# Side-chain changes in a minibinder against a phosphoglycerate mutase family protein

The target was a phosphoglycerate mutase family protein from Aspergillaceae.

Target sequence: MGWFSDDSDQADAYNQVTQSPHKAELSHELLGAAASYEAMKAYEKHCAANGKPDTHAEAKELISGFAGVFLDRVIETKGLDYIDKKKAWREAQNHVEELVAEDNY

Starting binder sequence: SKEEAIEEVKEFVELMKDRPEPSLSLLMLYIKTSKKFRKEYIEMYEGFLAGDWDKIEKAENEIIKEIESQ

A model of the two together, with the target as the first chain:
């Protein structure tokens, strides 16, 4: 099991968001799930260059930061003017908390 | 791999050019969390605030050189 798998709800959300047309109607919840999935992939690449952080709290901060970058980019490039970026980011946090709790071992 | 690590560092510097506000937030996290390259990320932060892209590129090259030496 481990991190978000390619067949997880989060991976499905990521595919839906990235395949969406410009100005598509996307929910904050869908964006949050998609952002959490992409953030985990970015975190893996980050650790390849930098090593793993010392604590799970630091890992969560990094993953949350990567989710923010994804949301900023998607909202701009997909023209999602109606989306509250902070609300979508909080939705991503719920998935990050769930993921890190599952892999605390 | 070394190649993936080098690519990641280069992609981050491109992010700094493309999306300065989100990348600055990440850079602060990198400084907090990366013992390996903390000095180089501090140099990037200083360069970014000063608008000194030569300093940013120098720090990037220092990281890449260290990765290549492993």
């Amino acid at each position: 099991m481990g991190w978000f798998s390619d067949d997880s709800d989060q991976a499905d959300a990521y595919n839906q968001v990235t395949q969406s047309p410009h100005k598509a109607e996307l929910s904050h919840e869908l964006l949050g799930a998609a952002a959490s999935y992409e953030a985990m992939k970015a975190y893996e690449k980050h650790c390849a260059a930098n090593g793993k952080p010392d604590t799970h709290a630091e890992a969560k901060e990094l993953i949350s930061g990567f989710a923010g970058v994804f949301l900023d980019r998607v909202i701009e490039t997909k023209g999602l003017d109606y989306i509250d970026k902070k609300k979508a980011w909080r939705e991503a946090q719920n998935h990050v908390e769930e993921l890190v709790a599952e892999d605390n071992y | 791999s070394k190649e993936e690590a080098i690519e990641e560092v280069k992609e981050f510097v491109e992010l700094m050019k493309d999306r300065p506000e989100p990348s600055l937030s990440l850079l602060m996290l990198y400084i907090k969390t990366s013992k390996k390259f903390r000095k180089e990320y501090i140099e990037m932060y200083e360069g970014f605030l000063a608008g000194d892209w030569d300093k940013i590129e120098k720090a990037e090259n220092e990281i890449i050189k260290e990765i290549e030496s492993q």

All structures and binding outcomes described here were predicted computationally, and none was measured.

## Trial 1: Ala5Gly and Glu8Ile

The starting binder served as the first parent sequence, the design to beat. In its first helix, Ala5 rested against target Ala49, and Glu8 against target Lys45 and His46. Following Ala5Gly and Glu8Ile, the complex was predicted to be far less stable, and both changes were dropped. The binder could not be placed reliably. Isoleucine may have suited those polar neighbours poorly, though its effect was not isolated.

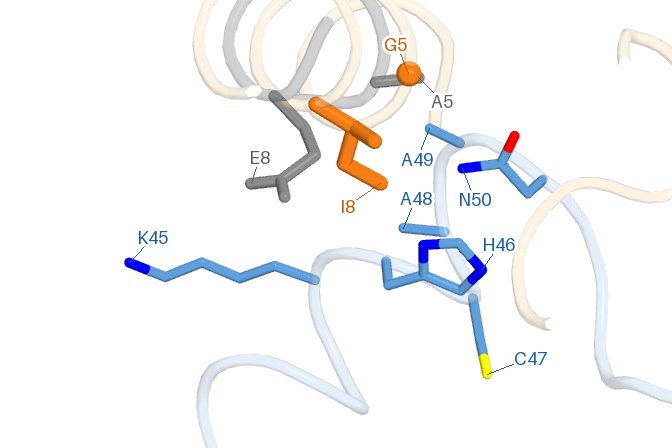
Ala5Gly and Glu8Ile laid onto the parent's pose, with old side chains gray, new ones orange, and target residues including Lys45, His46 and Ala49 blue. Throughout, dashed lines are the polar contacts of just the one model drawn; a bond that most other predictions lack is treated as absent in the text.

## Trial 2: Leu29Tyr and Tyr30Arg

In the binder's second helix, Leu29 lay against target Glu61 and Leu62, and Tyr30 against target His46, Leu62 and Phe66. Leu29Tyr and Tyr30Arg yielded a far looser predicted binder, so the parent sequence stayed. No dependable binding geometry emerged. Either a charge in this largely hydrophobic patch or extra bulk beside it could have been responsible.

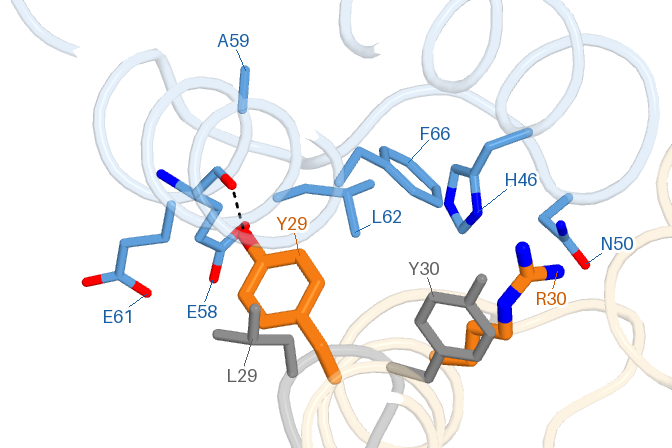
Leu29Tyr and Tyr30Arg with target His46, Glu61, Leu62 and Phe66.

## Trial 3: Lys32Gln

Binder Lys32, in the second helix, formed a salt bridge with target Glu61. In this model, Lys32Gln appeared to leave the binder far worse at binding, and it was discarded. The variant's position on the target was uncertain. Glutamine can form hydrogen bonds but carries no charge, which suggested that the positive charge mattered here.

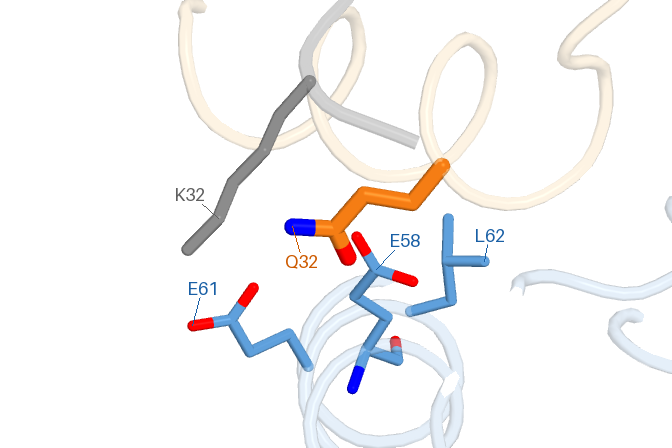
Lys32Gln laid onto the parent's pose, beside target Glu58, Glu61 and Leu62.

## Trial 4: Ala5Pro and Arg19Ile

Binder Ala5 touched target Ala49. Arg19, in the loop after the binder's first helix, formed salt bridges with target Asp72 and Glu76 while lying against the like-charged Arg73. Following Ala5Pro and Arg19Ile, the modelled complex was far less stable, and neither change was kept. With no trustworthy structure, the cause remained open: proline can distort a helix, and isoleucine cannot pair with acidic residues.

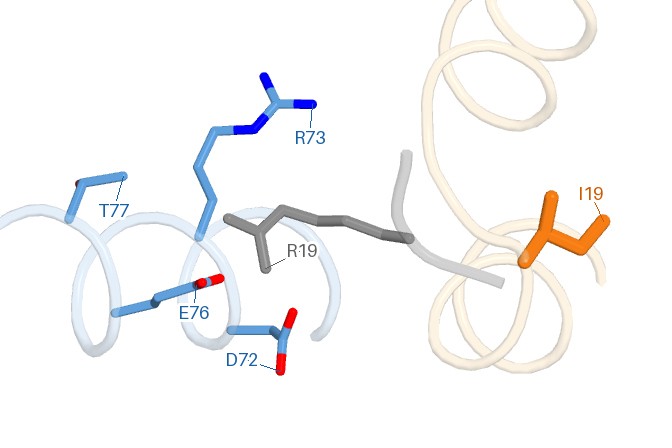
Arg19Ile laid onto the parent's pose, near target Asp72, Arg73 and Glu76.

## Trial 5: Tyr30Trp and Thr33Phe

Along the binder's second helix, Tyr30 met target His46, Leu62 and Phe66, while Thr33 met target Glu58 and Leu62. Applied together, Tyr30Trp and Thr33Phe yielded a binder predicted to be far looser, leaving the parent sequence in place. The variant had no well-defined placement. The larger side chains may have crowded the surface around target Leu62.

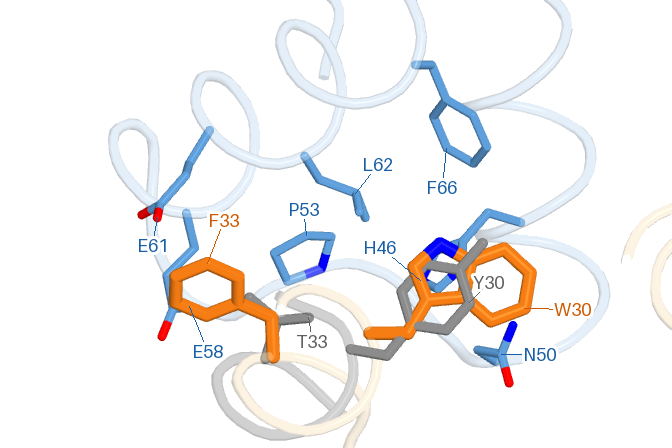
Tyr30Trp and Thr33Phe with target His46, Glu58, Leu62 and Phe66.

## Trial 6: Asp18Glu

Asp18, at the end of the binder's first helix, had no consistent contact with the target. In this model, Asp18Glu appeared to leave the binder better at binding, and the variant became the parent sequence.

Glu18 just grazed target Arg73. Elsewhere, binder Ser34 gained a hydrogen bond to target Asn50, while binder Pro22 eased away from target Asp72. Glutamate's extra methylene may have brought its negative charge nearer the arginine, although so light a contact hardly explained the whole gain.

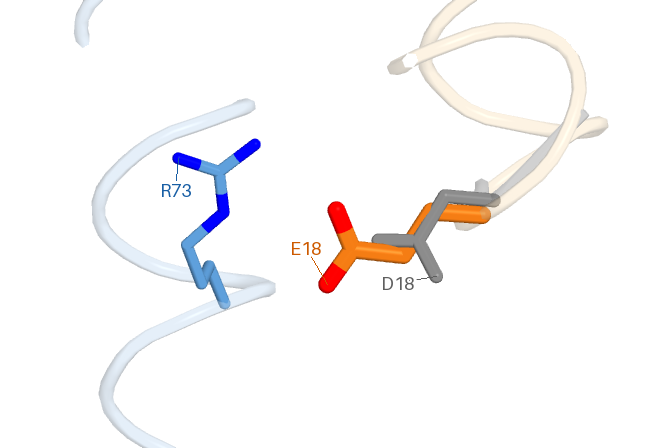
Asp18Glu beside target Arg73.

## Trial 7: Tyr30Thr and Lys35Tyr

Binder Tyr30 sat against target His46, Leu62 and Phe66, and Lys35, in the following loop, formed a salt bridge with target Asp54. After Tyr30Thr and Lys35Tyr, the computed complex was far less stable, and the pair was rejected.

Thr30 reached only His46, and Tyr35 merely brushed Asp54. Binder Lys36 gained contact with target Asn50, but losses included binder Ser34's hydrogen bond to that residue and binder Leu29's contact with target Leu62. Reduced hydrophobic contact and the missing charge pair were both plausible causes.

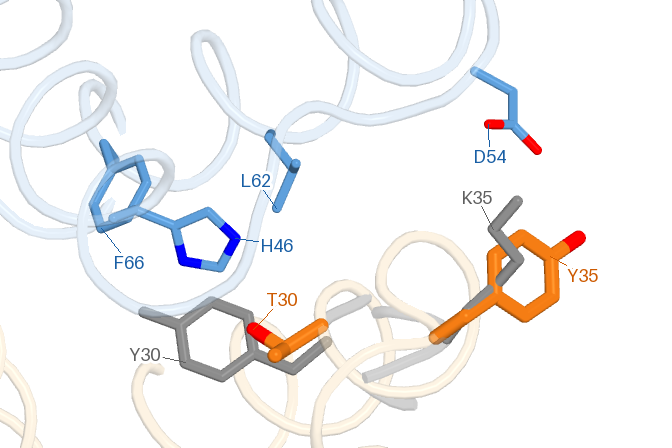
Tyr30Thr and Lys35Tyr with target His46, Asp54, Leu62 and Phe66.

## Trial 8: Pro22Ile and Ile67Lys

Pro22, early in the binder's second helix, lightly touched target Val69 and Asp72, and Ile67, in its fourth helix, skimmed target Ala49. Pro22Ile and Ile67Lys yielded a far looser binder in the prediction and were not carried forward.

Both new residues made fuller contact with those same partners. Binder Glu8 also gained a hydrogen bond to target His46, and binder Glu11 a salt bridge with target Lys45, while binder Ala5 and Arg19 lost contact with target Ala48 and Arg73, respectively. These contacts did not explain so large a decline.

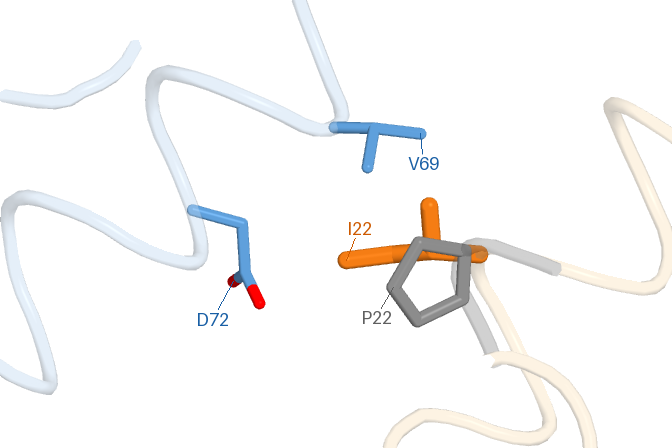
Pro22Ile beside target Val69 and Asp72.

## Trial 9: Glu18Arg and Arg19Lys

Binder Glu18 grazed target Arg73, and its neighbour Arg19 paired with target Asp72 and Glu76. In this model, Glu18Arg and Arg19Lys appeared to leave the binder far worse at binding, so the parent sequence stood. The new contacts could not be read reliably. Arg18 may have repelled target Arg73, and lysine may have been a poor substitute for arginine's broad guanidinium group.

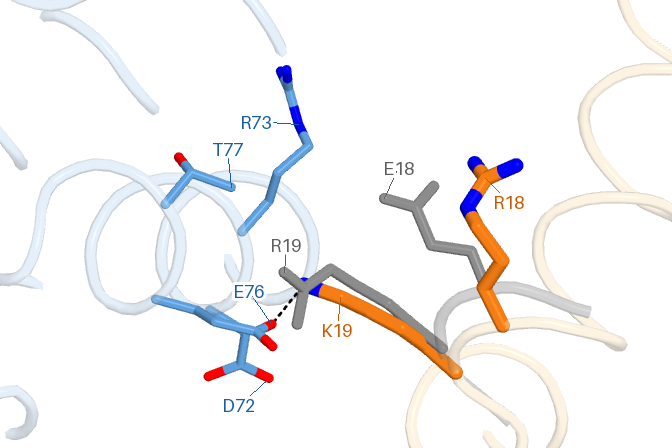
Glu18Arg and Arg19Lys with target Asp72, Arg73 and Glu76.

## Trial 10: Ala5Ser and Phe37Gln

Binder Ala5 nestled against target Ala48 and Ala49, while Phe37, in a binder loop, made marginal contact with target Ala49 and Asn50. Following Ala5Ser and Phe37Gln, the predicted complex was far less stable, and both were dropped. No clear arrangement emerged. Polar groups may have matched the target's alanines poorly, or the binder's fold may have relied on Phe37.

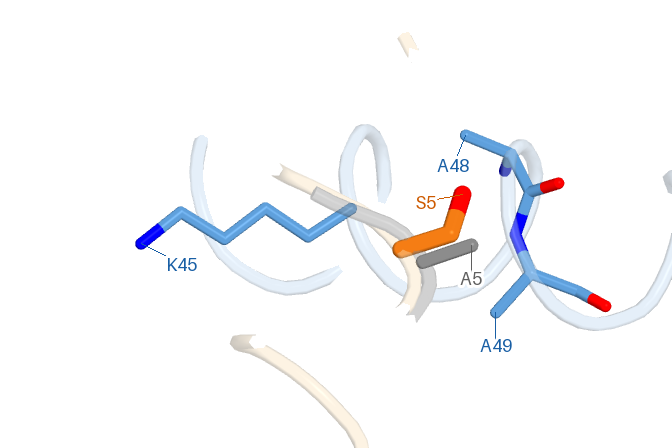
Ala5Ser near target Lys45, Ala48 and Ala49.

## Trial 11: Leu26Met and Tyr41Lys

Leu26, in the binder's second helix, covered target Gly65 and Phe66, and Tyr41, in its third, lay against target Asn50 and hydrogen-bonded to it. Leu26Met and Tyr41Lys yielded a binder expected to be far looser, and the parent sequence was retained. The variant's placement was unresolved. Either flexible replacement might have failed to reproduce the original residue's fit.

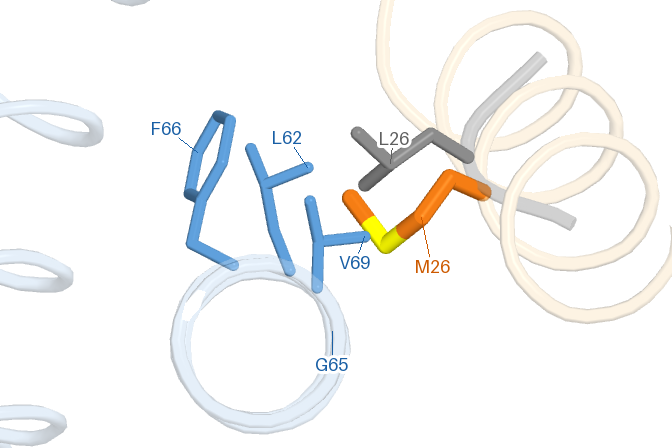
Leu26Met with target Leu62, Gly65, Phe66 and Val69.

## Trial 12: Val9Ile and Tyr30Leu

Val9, in the binder's first helix, scarcely reached target Ala49, whereas binder Tyr30 engaged target His46, Leu62 and Phe66. In this model, Val9Ile and Tyr30Leu appeared to make binding far worse, and neither was adopted. There was no reliable structure to inspect. Leucine kept hydrophobic character but lacked tyrosine's ring and hydroxyl, which may have mattered, as might the added bulk of Ile9.

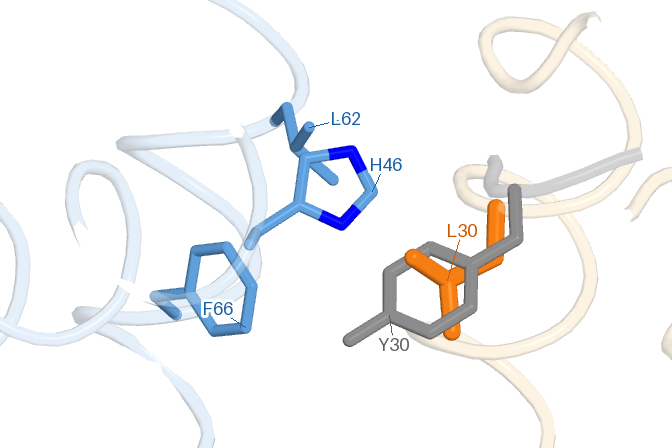
Tyr30Leu with target His46, Leu62 and Phe66.

## Trial 13: Tyr30Leu and Thr33Ile

Binder Tyr30 and Thr33 shared target Leu62, with the tyrosine also touching target His46 and Phe66, and the threonine target Glu58. Following Tyr30Leu and Thr33Ile, the modelled complex was far less stable, and the parent sequence remained. The binder had no convincing position. Variants carrying arginine, tryptophan, threonine or leucine at position 30 had all fared badly, suggesting a preference for tyrosine, although each carried a second change.

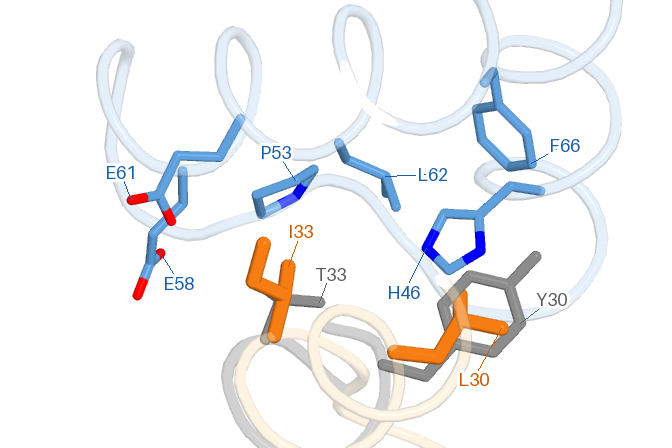
Tyr30Leu and Thr33Ile with target His46, Glu58, Leu62 and Phe66.

## Trial 14: Glu4Asp and Ala5Gly

Near the start of the binder's first helix, Glu4 made no lasting target contact, and Ala5 rested on target Ala48 and Ala49. Glu4Asp and Ala5Gly yielded a tighter predicted binder, and both joined Asp18Glu in the parent sequence.

Asp4 and Gly5 only brushed target Lys45 and Ala48, with Gly5 also skimming Ala49. Further along the helix, however, binder Glu7 and Glu11 gained salt bridges with target Lys45, and binder Glu8 a hydrogen bond to target His46. The smaller residues may have let the helix settle more favorably. Neither change could be credited alone, but the result suggested that Glu8Ile had been the main liability in trial 1.

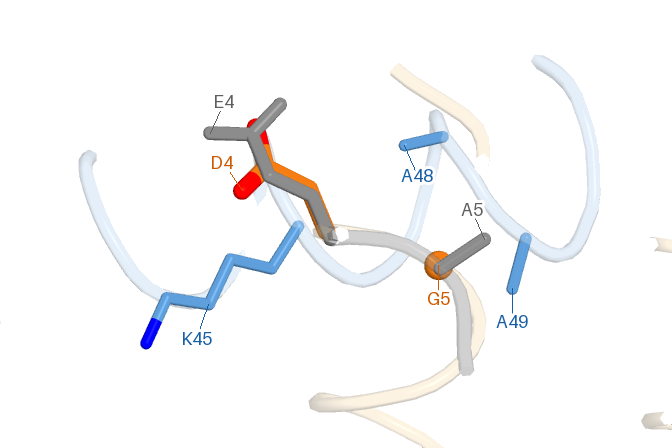
Glu4Asp and Ala5Gly beside target Lys45, Ala48 and Ala49.

## Trial 15: Asp4Tyr and Glu7Asp

Binder Asp4 lightly touched target Lys45 and Ala48, and binder Glu7 formed a salt bridge with that lysine. In this model, Asp4Tyr and Glu7Asp appeared to leave the binder far worse at binding, and they were discarded. The binding geometry was uncertain. A bulky tyrosine may have obstructed the helix's approach, though the effect of shortening residue 7 could not be separated.

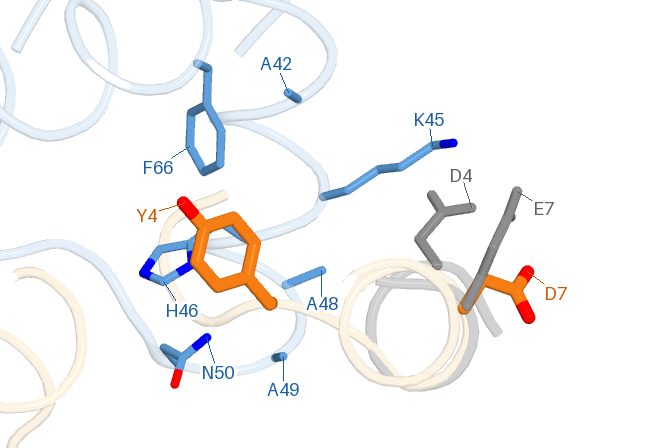
Asp4Tyr and Glu7Asp laid onto the parent's pose, near target Lys45, His46, Ala48 and Ala49.

## Trial 16: Pro22Lys and Phe48Ala

Binder Pro22 made faint contact with target Val69 and Asp72, while Phe48, in the binder's third helix, had no regular target partner. Following Pro22Lys and Phe48Ala, the complex was predicted to be more stable, and this variant became the parent sequence.

Lys22 lay along target Val69 and formed a salt bridge with target Asp72, which binder Arg19 gave up. Binder Glu18 also gained a salt bridge with target Arg73. Lysine plausibly suited the site by offering a hydrocarbon stem to the valine and a positive tip to the aspartate. Binder Ala48 made no consistent target contact, but an indirect contribution remained possible.

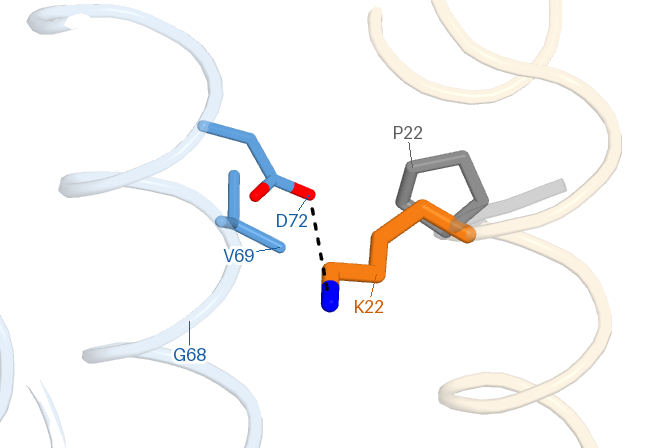
Pro22Lys with target Gly68, Val69 and Asp72.

## Trial 17: Glu7Ser

In the binder's first helix, Glu7 paired with target Lys45. Glu7Ser yielded a binder predicted to be roughly equivalent to the parent sequence, which was kept. Ser7 made only glancing contact with the lysine. The salt bridge therefore seemed dispensable, perhaps because binder Glu11 still paired with the same residue. This also made Asp4Tyr the likelier cause of the decline in trial 15.

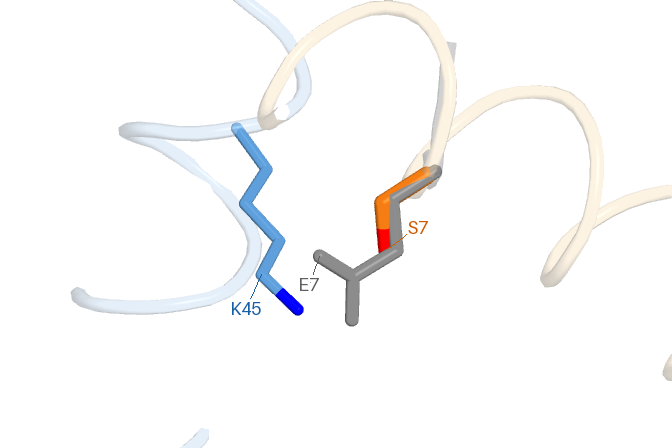
Glu7Ser beside target Lys45.

## Trial 18: Leu15Asn

Leu15, in the binder's first helix, leaned against target Val69. In this model, Leu15Asn appeared to leave the binder worse at binding, and it was not adopted.

Asn15 hydrogen-bonded to target Arg73 instead. Meanwhile, binder Glu18 lost its salt bridge with that arginine, binder Glu8 its hydrogen bond to target His46, and binder Arg19 its contact with target Asp72. The new hydrogen bond apparently could not compensate for these losses and the missing hydrophobic contact.

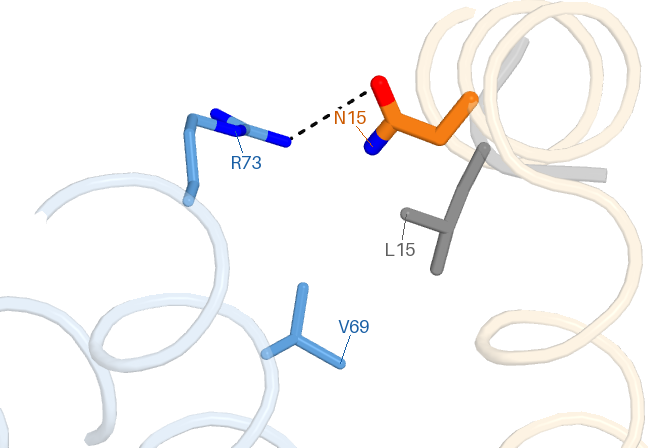
Leu15Asn with target Val69 and Arg73.

## The resulting design

The best design came from trial 16 and carried Glu4Asp, Ala5Gly, Asp18Glu, Pro22Lys and Phe48Ala. It was predicted to bind far better than the starting binder, and its interface was modelled with confidence.

Final binder sequence: SKEDGIEEVKEFVELMKERPEKSLSLLMLYIKTSKKFRKEYIEMYEGALAGDWDKIEKAENEIIKEIESQ

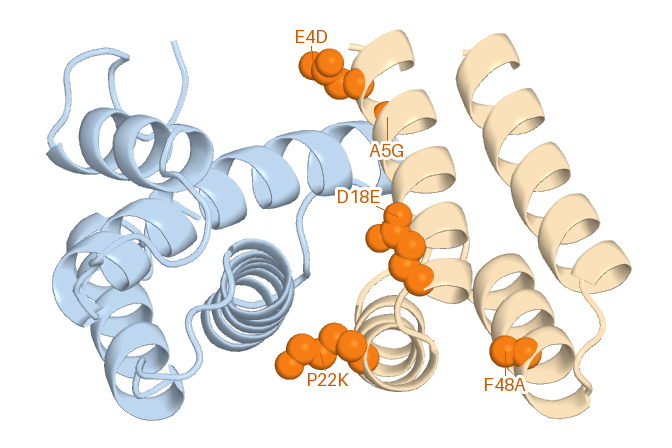
The whole final complex, with the target pale blue, the binder pale orange, and side chains that differ from the start as orange spheres.

## What this target wants from a binder

The predictions favored a largely hydrophobic centre, with binder Leu15, Leu26, Leu29, Tyr30 and Thr33 covering target Leu62, Gly65, Phe66 and Val69. Tyr30 also hydrogen-bonded to target His46. Of these positions, only 15 was changed alone, and there leucine was preferred to polar asparagine.

Around that centre, they favored complementary charges. Binder Lys32 opposite target Glu61 had the most direct support, while binder Arg19, Lys22 and Lys35 paired with target Glu76, Asp72 and Asp54, respectively. Binder glutamates at 8 and 11 suited target His46 and Lys45, and glutamate outperformed aspartate at 18, near target Arg73. The hydroxyl-bearing binder residues Ser34 and Tyr41 hydrogen-bonded to target Asn50. Small residues at binder positions 4 and 5 were favored as a pair, and position 7 tolerated serine.

The predictions argued against neutralizing binder Lys32 or making Leu15 polar. Less directly, because these changes came in pairs, they argued against replacing binder Tyr30 or Arg19, adding bulk at 4, 29 or 33, making 8 hydrophobic, or placing a positive charge at 18 or 67.